# Design review: a minibinder against a cyanobacterial PIN domain protein

The target was a PIN domain-containing protein from Cyanophyceae. Its binding site combined a strand available for backbone pairing, largely hydrophobic surfaces on the surrounding helices and strands, and loops bearing several charged residues.

Target sequence: MADKIFIDTAAWIALLNSRDALHDKARLIMDNLMKQKHPLITTEFVLMEVADAISSPTVRSKTIDFIDNLLSLPILLIIPASQDLWKAGWQFYKQRPDKEWGLTESVL

Starting binder, 73 residues: DDFFLFSGEEDDDGIVYVYDMDDNEVASFPADDAVVVEEDVEDIRGRRYNALVYIFPRPGKKPVVLVIADRLN

Backbone model:
Amino acid sequence: MADKIFIDTAAWIALLNSRDALHDKARLIMDNLMKQKHPLITTEFVLMEVADAISSPTVRSKTIDFIDNLLSLPILLIIPASQDLWKAGWQFYKQRPDKEWGLTESVL
Amino acid sequence: DDFFLFSGEEDDDGIVYVYDMDDNEVASFPADDAVVVEEDVEDIRGRRYNALVYIFPRPGKKPVVLVIADRLN
Repeated sequence: MADKIFIDTAAWIALLNSRDALHDKARLIMDNLMKQKHPLITTEFVLMEVADAISSPTVRSKTIDFIDNLLSLPILLIIPASQDLWKAGWQFYKQRPDKEWGLTESVL
Repeated sequence: DDFFLFSGEEDDDGIVYVYDMDDNEVASFPADDAVVVEEDVEDIRGRRYNALVYIFPRPGKKPVVLVIADRLN
């Protein structure tokens, strides 16, 4: 596995939320990637979605600490929420098929 | 559904392949089907990358977002 591993919103949520059905799988995978110092990649839009998903007052400080640690993680490349990327995501949102896209629109 | 943890690459024929954590191919898309956004990105250690963000539309599902980044320095 030589390529950078993209980490999507569902994977971050699984790592952060110990009640997630995929929590143990995500932790095992991430522990191995950290040991190998394997390059990781995600986007600022993904991280914003994570923060929105896990933002209740009882867990907010945990979410803040988690994301702050990611911002300082040397093996993680974070693609910025650039104007070009926002425009591209917005065009997809406007062209989305009906209800199925509405349920997942926050991922863009 | 989005892919959970994945990697990708584009071949010489312009096909983008998506691989799971066991290196199994789980999807492929013609690169020409994507909207591609190019970013020059610097990490916290000063390493610079040219990143291609591929956004692939899927009928009735949310788009697939894949990033392929190549080191510049």

All structures and outcomes described here came from computation, not from laboratory measurement. Each design was made from, and compared with, the best one so far, called the template. Mutations always refer to the binder.

## 1. D2Y

Binder D2 lay in a loop and had no steady contact with the target. Replacing it with tyrosine decreased predicted affinity. The new ring found no lasting partner either. Elsewhere, binder D23 gained a hydrogen bond to the backbone of target M1, and binder M21 lost its contact with target I29, so any cost was probably indirect.

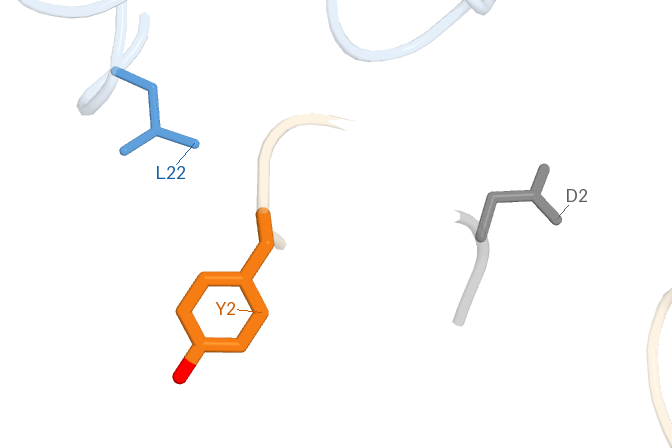
D2Y near target L22, with the old binder laid onto the new pose, the old side chain in gray, the new one in orange and the target in blue. Only one of the repeated predictions is pictured each time, with dashes for its possible hydrogen bonds; only those that persist from model to model count as bonds in the text.

## 2. K61W

Binder loop residue K61 made a backbone hydrogen bond with target W101. With tryptophan in its place, predicted affinity decreased sharply. The bond disappeared and W61 only grazed target W101, suggesting that the bulky ring disturbed the loop without offering useful packing in return.

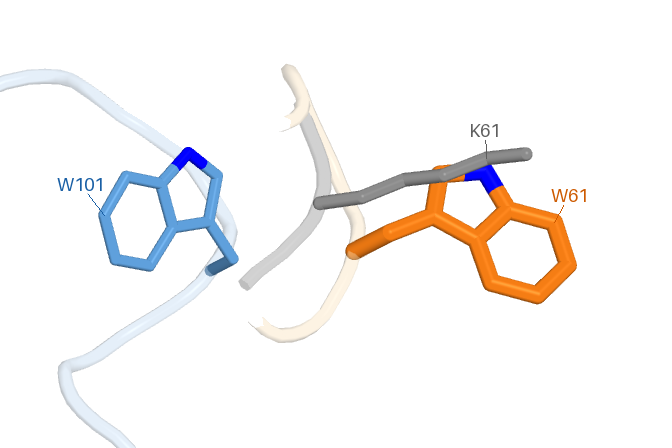
K61W beside target W101.

## 3. L5R+E9P+R47Q

In the binder's first strand, L5 rested against target I5, I7, A11 and I29, while E9 sat near the like-charged target D3. In the fifth strand, R47 hydrogen-bonded to the backbone of target P74. The three mutations brought a large decrease in predicted affinity, and the binder could not be placed reliably. A charge in a hydrophobic patch and a proline in a pairing strand were both plausible causes, but neither was tested alone.

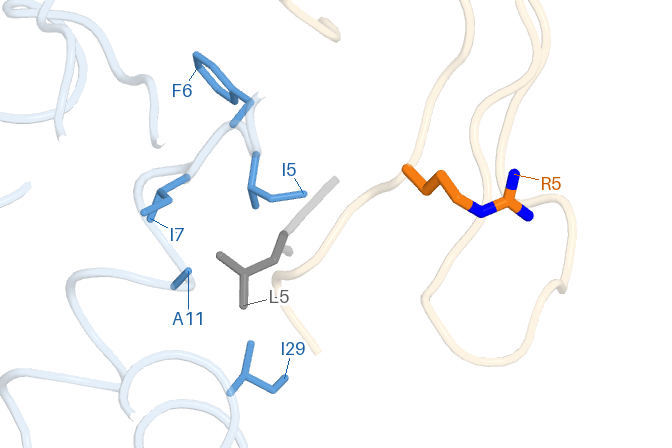
L5R, with the variant laid onto the template's pose, among target I5, F6, I7, A11 and I29.

## 4. E39Q

E39, in the binder's fourth strand, formed a hydrogen bond with target S82. Predicted affinity increased with glutamine, and this design became the template. Q39 kept that bond, added another to the backbone of target P80 and lay against target I79. Unlike a carboxylate, an amide can donate a hydrogen bond to a backbone carbonyl, which probably explained the gain.

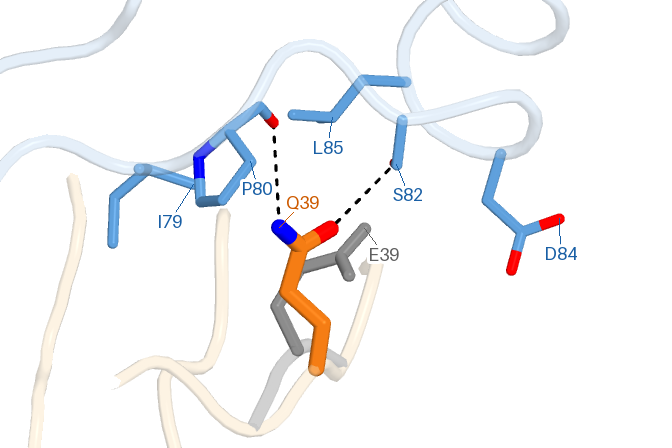
E39Q with target I79, P80, S82, D84 and L85.

## 5. K62P

K62, in a binder loop, made a salt bridge with target E49. Proline at this position decreased predicted affinity. It leaned on target W101, but that contact apparently did not make up for the lost charge pair or the tighter constraint on the backbone.

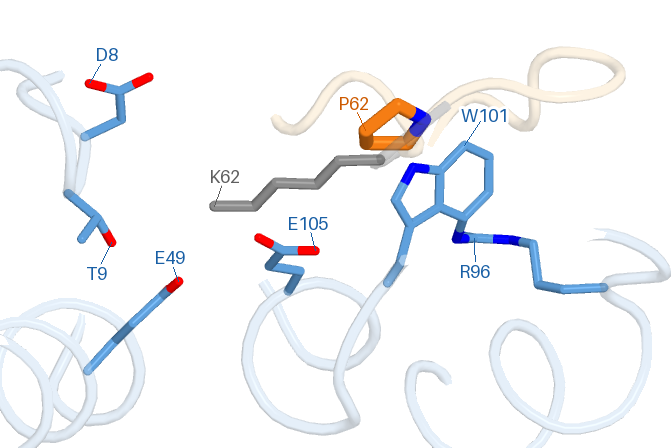
K62P with target D8, T9, E49, R96, W101 and E105.

## 6. P57E

Binder loop residue P57 sat against the ring of target F92. The change to glutamate produced a large decrease in predicted affinity. E57 still touched F92 but formed no salt bridge with nearby target R96. An unpaired charge beside an aromatic surface may have been the penalty.

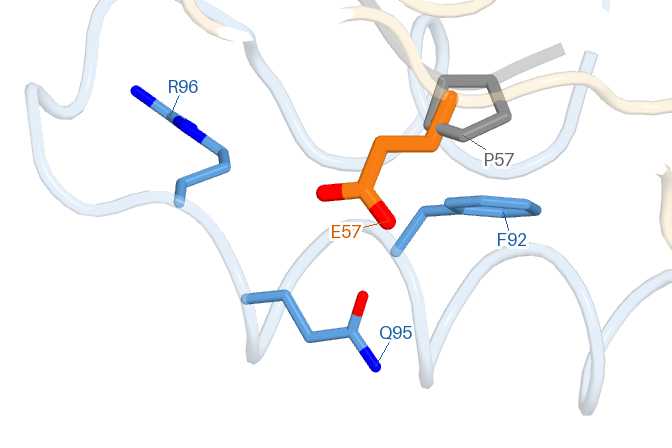
P57E beside target F92, Q95 and R96.

## 7. A69M

A69, in the binder's sixth strand, contacted target K4. Predicted affinity decreased greatly with methionine, even though the longer side chain also reached target I41 and L77. Elsewhere, binder F6 lost its packing with target F6, binder R47 lost its bond to target P74, and binder F3 replaced F4 against target L22. These scattered changes suggested that the extra bulk shifted the binder on the site.

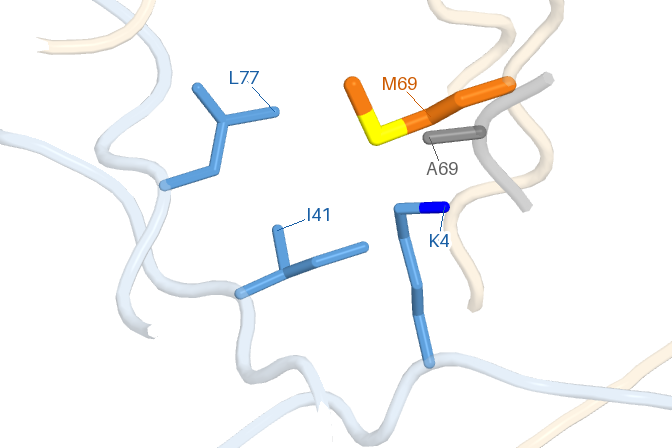
A69M with target K4, I41 and L77.

## 8. Q39L+I44A+P57E

Binder Q39 hydrogen-bonded to target P80 and S82 and touched I79. In the binder's loops, I44 contacted target S72 and P74, and P57 contacted target F92. Together, the mutations decreased predicted affinity steeply. L39 met target I79 and P80 without either hydrogen bond, A44 retained only target S72, and E57 left target F92 for a salt bridge with R96. The losses seemed to outweigh the new charge pair, although their shares could not be separated.

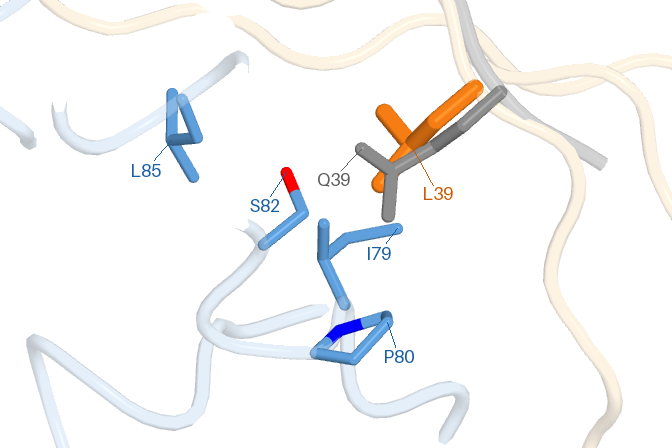
Q39L with target I79, P80, S82 and L85.

## 9. F4V+Q39L+E42I

Binder loop residue F4 paired its backbone with target D8 and nestled against target A10, A11 and L22. In the fourth strand, Q39 engaged target I79, P80 and S82, while E42 only brushed target L77. A large decrease in predicted affinity followed, and no dependable binding arrangement emerged. Removing both an aromatic anchor and a hydrogen-bonding amide was a possible cause, but there were no reliable contacts to confirm it.

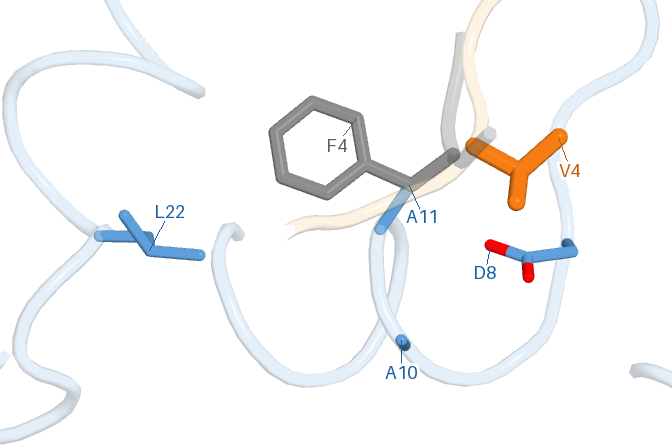
F4V with target D8, A10, A11 and L22.

## 10. Q39L

This design changed only binder Q39, which touched target I79 and bonded to target S82 and the P80 backbone. Leucine alone was enough to decrease predicted affinity markedly. It made just a glancing contact with target S82, and binder Y49 lost its packing against target K4. This supported the inference that position 39 contributed through its hydrogen bonds.

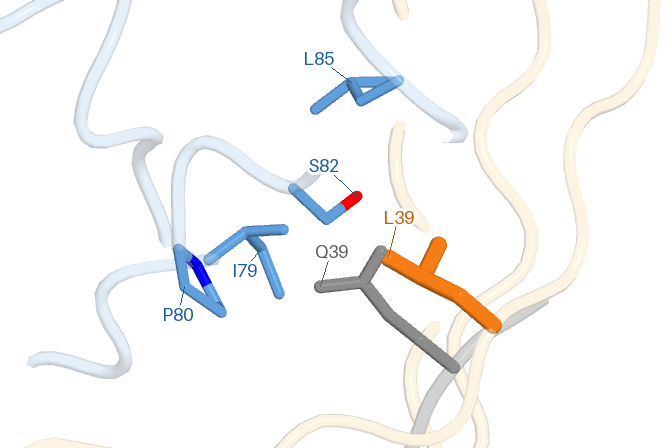
Q39L beside target I79, P80, S82 and L85.

## 11. F3Y+G8L+R47E

Binder loop residue F3 lightly touched target D8, G8 in the binder's first strand had no steady partner, and binder R47 bonded to the backbone of target P74. Predicted affinity decreased by a wide margin. Neither Y3 nor E47 held a lasting contact, and L8 merely skimmed target A2 and K4, though binder K62 gained contact with target E105. Glutamate could not replace arginine as a hydrogen-bond donor, which may have contributed alongside the other two mutations.

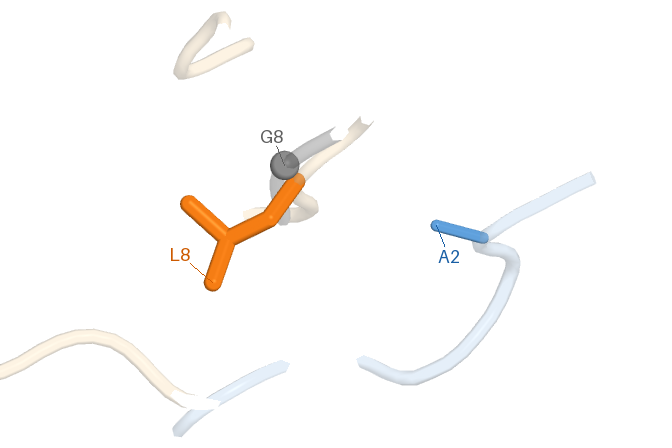
G8L near target A2.

## 12. F6Y+P57D+V65T

Binder F6, in the first strand, met target F6 through both backbone pairing and packing. Binder P57 rested on target F92, and V65 in the sixth strand on target L108. The combination increased predicted affinity, and all three mutations joined E39Q in the template.

Y6 preserved the old contacts. D57 stayed on target F92 and formed salt bridges with target R96 and K99, while T65 hydrogen-bonded to the backbone of target V107. Binder I55 and P63 gained contacts with target V107 and S106, respectively, whereas binder F4 lost its bond to target D8 and binder V35 left target F92. Aspartate may have positioned its charge better than the longer glutamate had, but no single mutation could be credited.

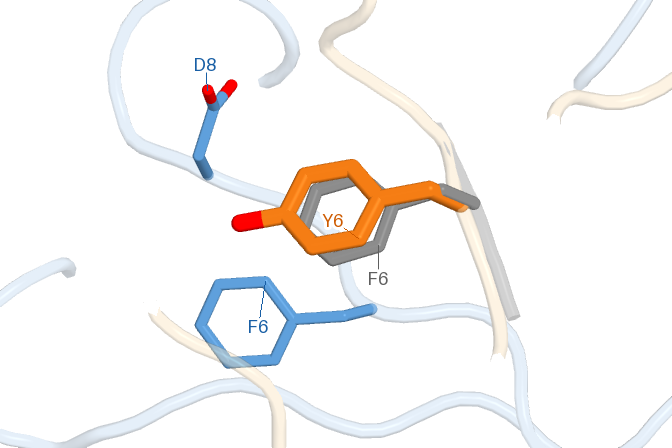
F6Y with target F6 and D8.

## 13. Y49D

Y49, in the binder's fifth strand, lay across target K4 and L77. Aspartate there caused a steep decrease in predicted affinity. D49 made a salt bridge with K4 and still touched L77, but binder I55 and T65 both lost their hold on target V107. The broad ring probably helped seat the binder in a way that a small charged group could not.

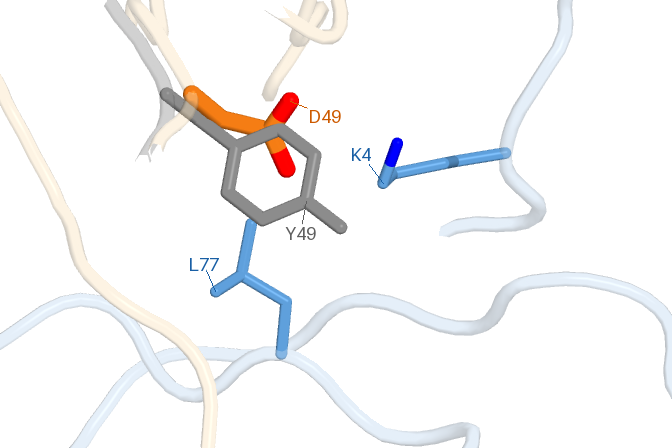
Y49D beside target K4 and L77.

## 14. Q39W

In this template, binder Q39 still hydrogen-bonded to target S82 and the P80 backbone. Predicted affinity decreased with tryptophan, which exchanged those bonds for packing against target I79, S82 and L85. Binder V41 lost target L77 and I79, and binder I44 lost target P74, although binder F4 and R45 gained bonds to the target backbone. The large ring appeared to make its contacts at its neighbors' expense.

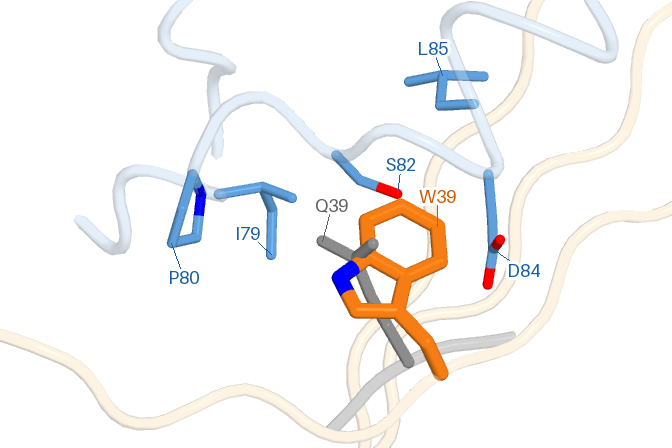
Q39W with target I79, P80, S82, D84 and L85.

## 15. L5F

L5, in the binder's first strand, occupied the hydrophobic patch formed by target I5, I7, A11 and I29. Phenylalanine increased predicted affinity and was carried into the template. It kept all those contacts and extended to target A26 and L33. Binder F4 also regained its backbone bond with target D8, and binder Y6 settled against the same residue. The larger side chain likely filled the patch more completely.

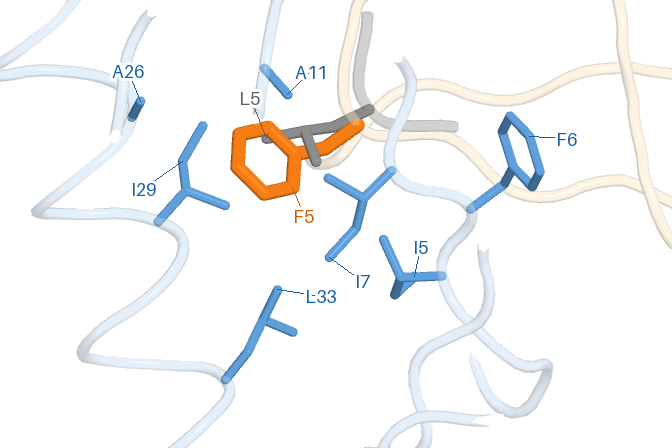
L5F among target I5, F6, I7, A11, A26, I29 and L33.

## 16. F3V

Binder loop residue F3 made only marginal contact with target D8. With valine, predicted affinity decreased. V3 brushed target D8 and A10, and binder F5 gained contact with target M30. These small changes did not explain the result.

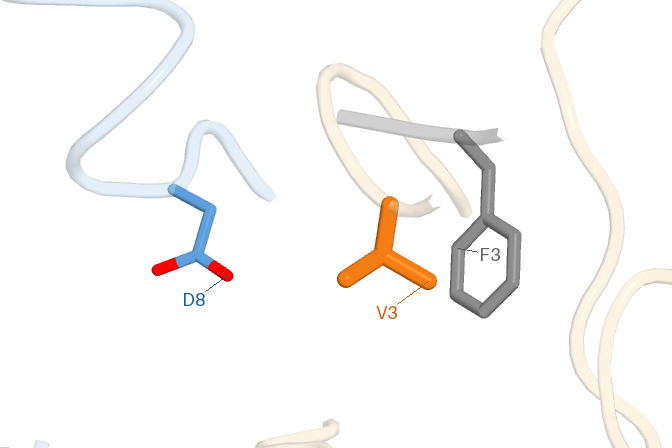
F3V near target D8.

## The best design and what the target wanted

The best was design 15, which carried L5F+F6Y+E39Q+P57D+V65T. It showed a large increase in predicted affinity over the starting binder, and its interface was modelled with confidence.

Final sequence: DDFFFYSGEEDDDGIVYVYDMDDNEVASFPADDAVVVEQDVEDIRGRRYNALVYIFDRPGKKPVTLVIADRLN

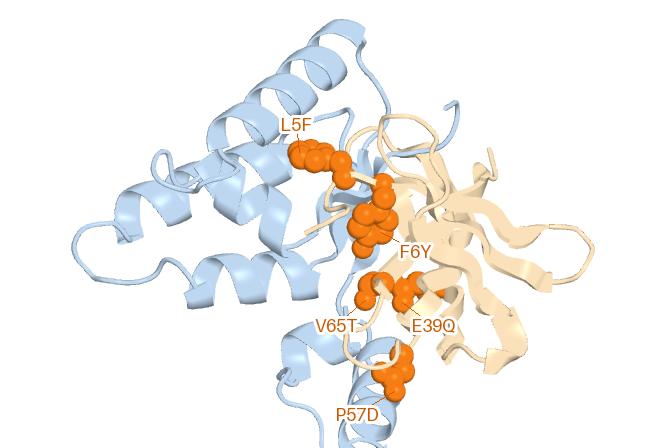
The final complex, with the target in pale blue, the binder in pale orange and the side chains that differed from the start as orange spheres.

The predictions favored an aromatic segment at binder positions 4 to 6, with its backbone paired to target F6 and D8. Binder F4 covered the surface around target A10, A14 and L22, while F5 filled the patch around target I7, I29 and L33. Binder M21, V37, V41, I44, V53, I55, P63 and V67 supplied further nonpolar contacts, though none was tested alone. Near target K4, tyrosine was preferred to aspartate at binder position 49, and alanine to methionine at 69.

Polar groups were favored where they had specific partners: glutamine at 39 for target P80 and S82, arginine at 47 for the backbone of target P74, aspartate at 57 for target R96 and K99, and threonine at 65 for the backbone of target V107. Support for the last three came only from combined mutations, and the threonine bond was not a steady feature of the final model.

The predictions argued against hydrophobic replacements at binder position 39, glutamate at 57, tryptophan at 61 and proline at 62. Less certainly, they also disfavored a charge at 5 or a proline in the first strand. Even the peripheral D2 and F3 were preferred to the replacements tried. New contacts generally failed to increase predicted affinity when they came with disruption of established packing or hydrogen bonds.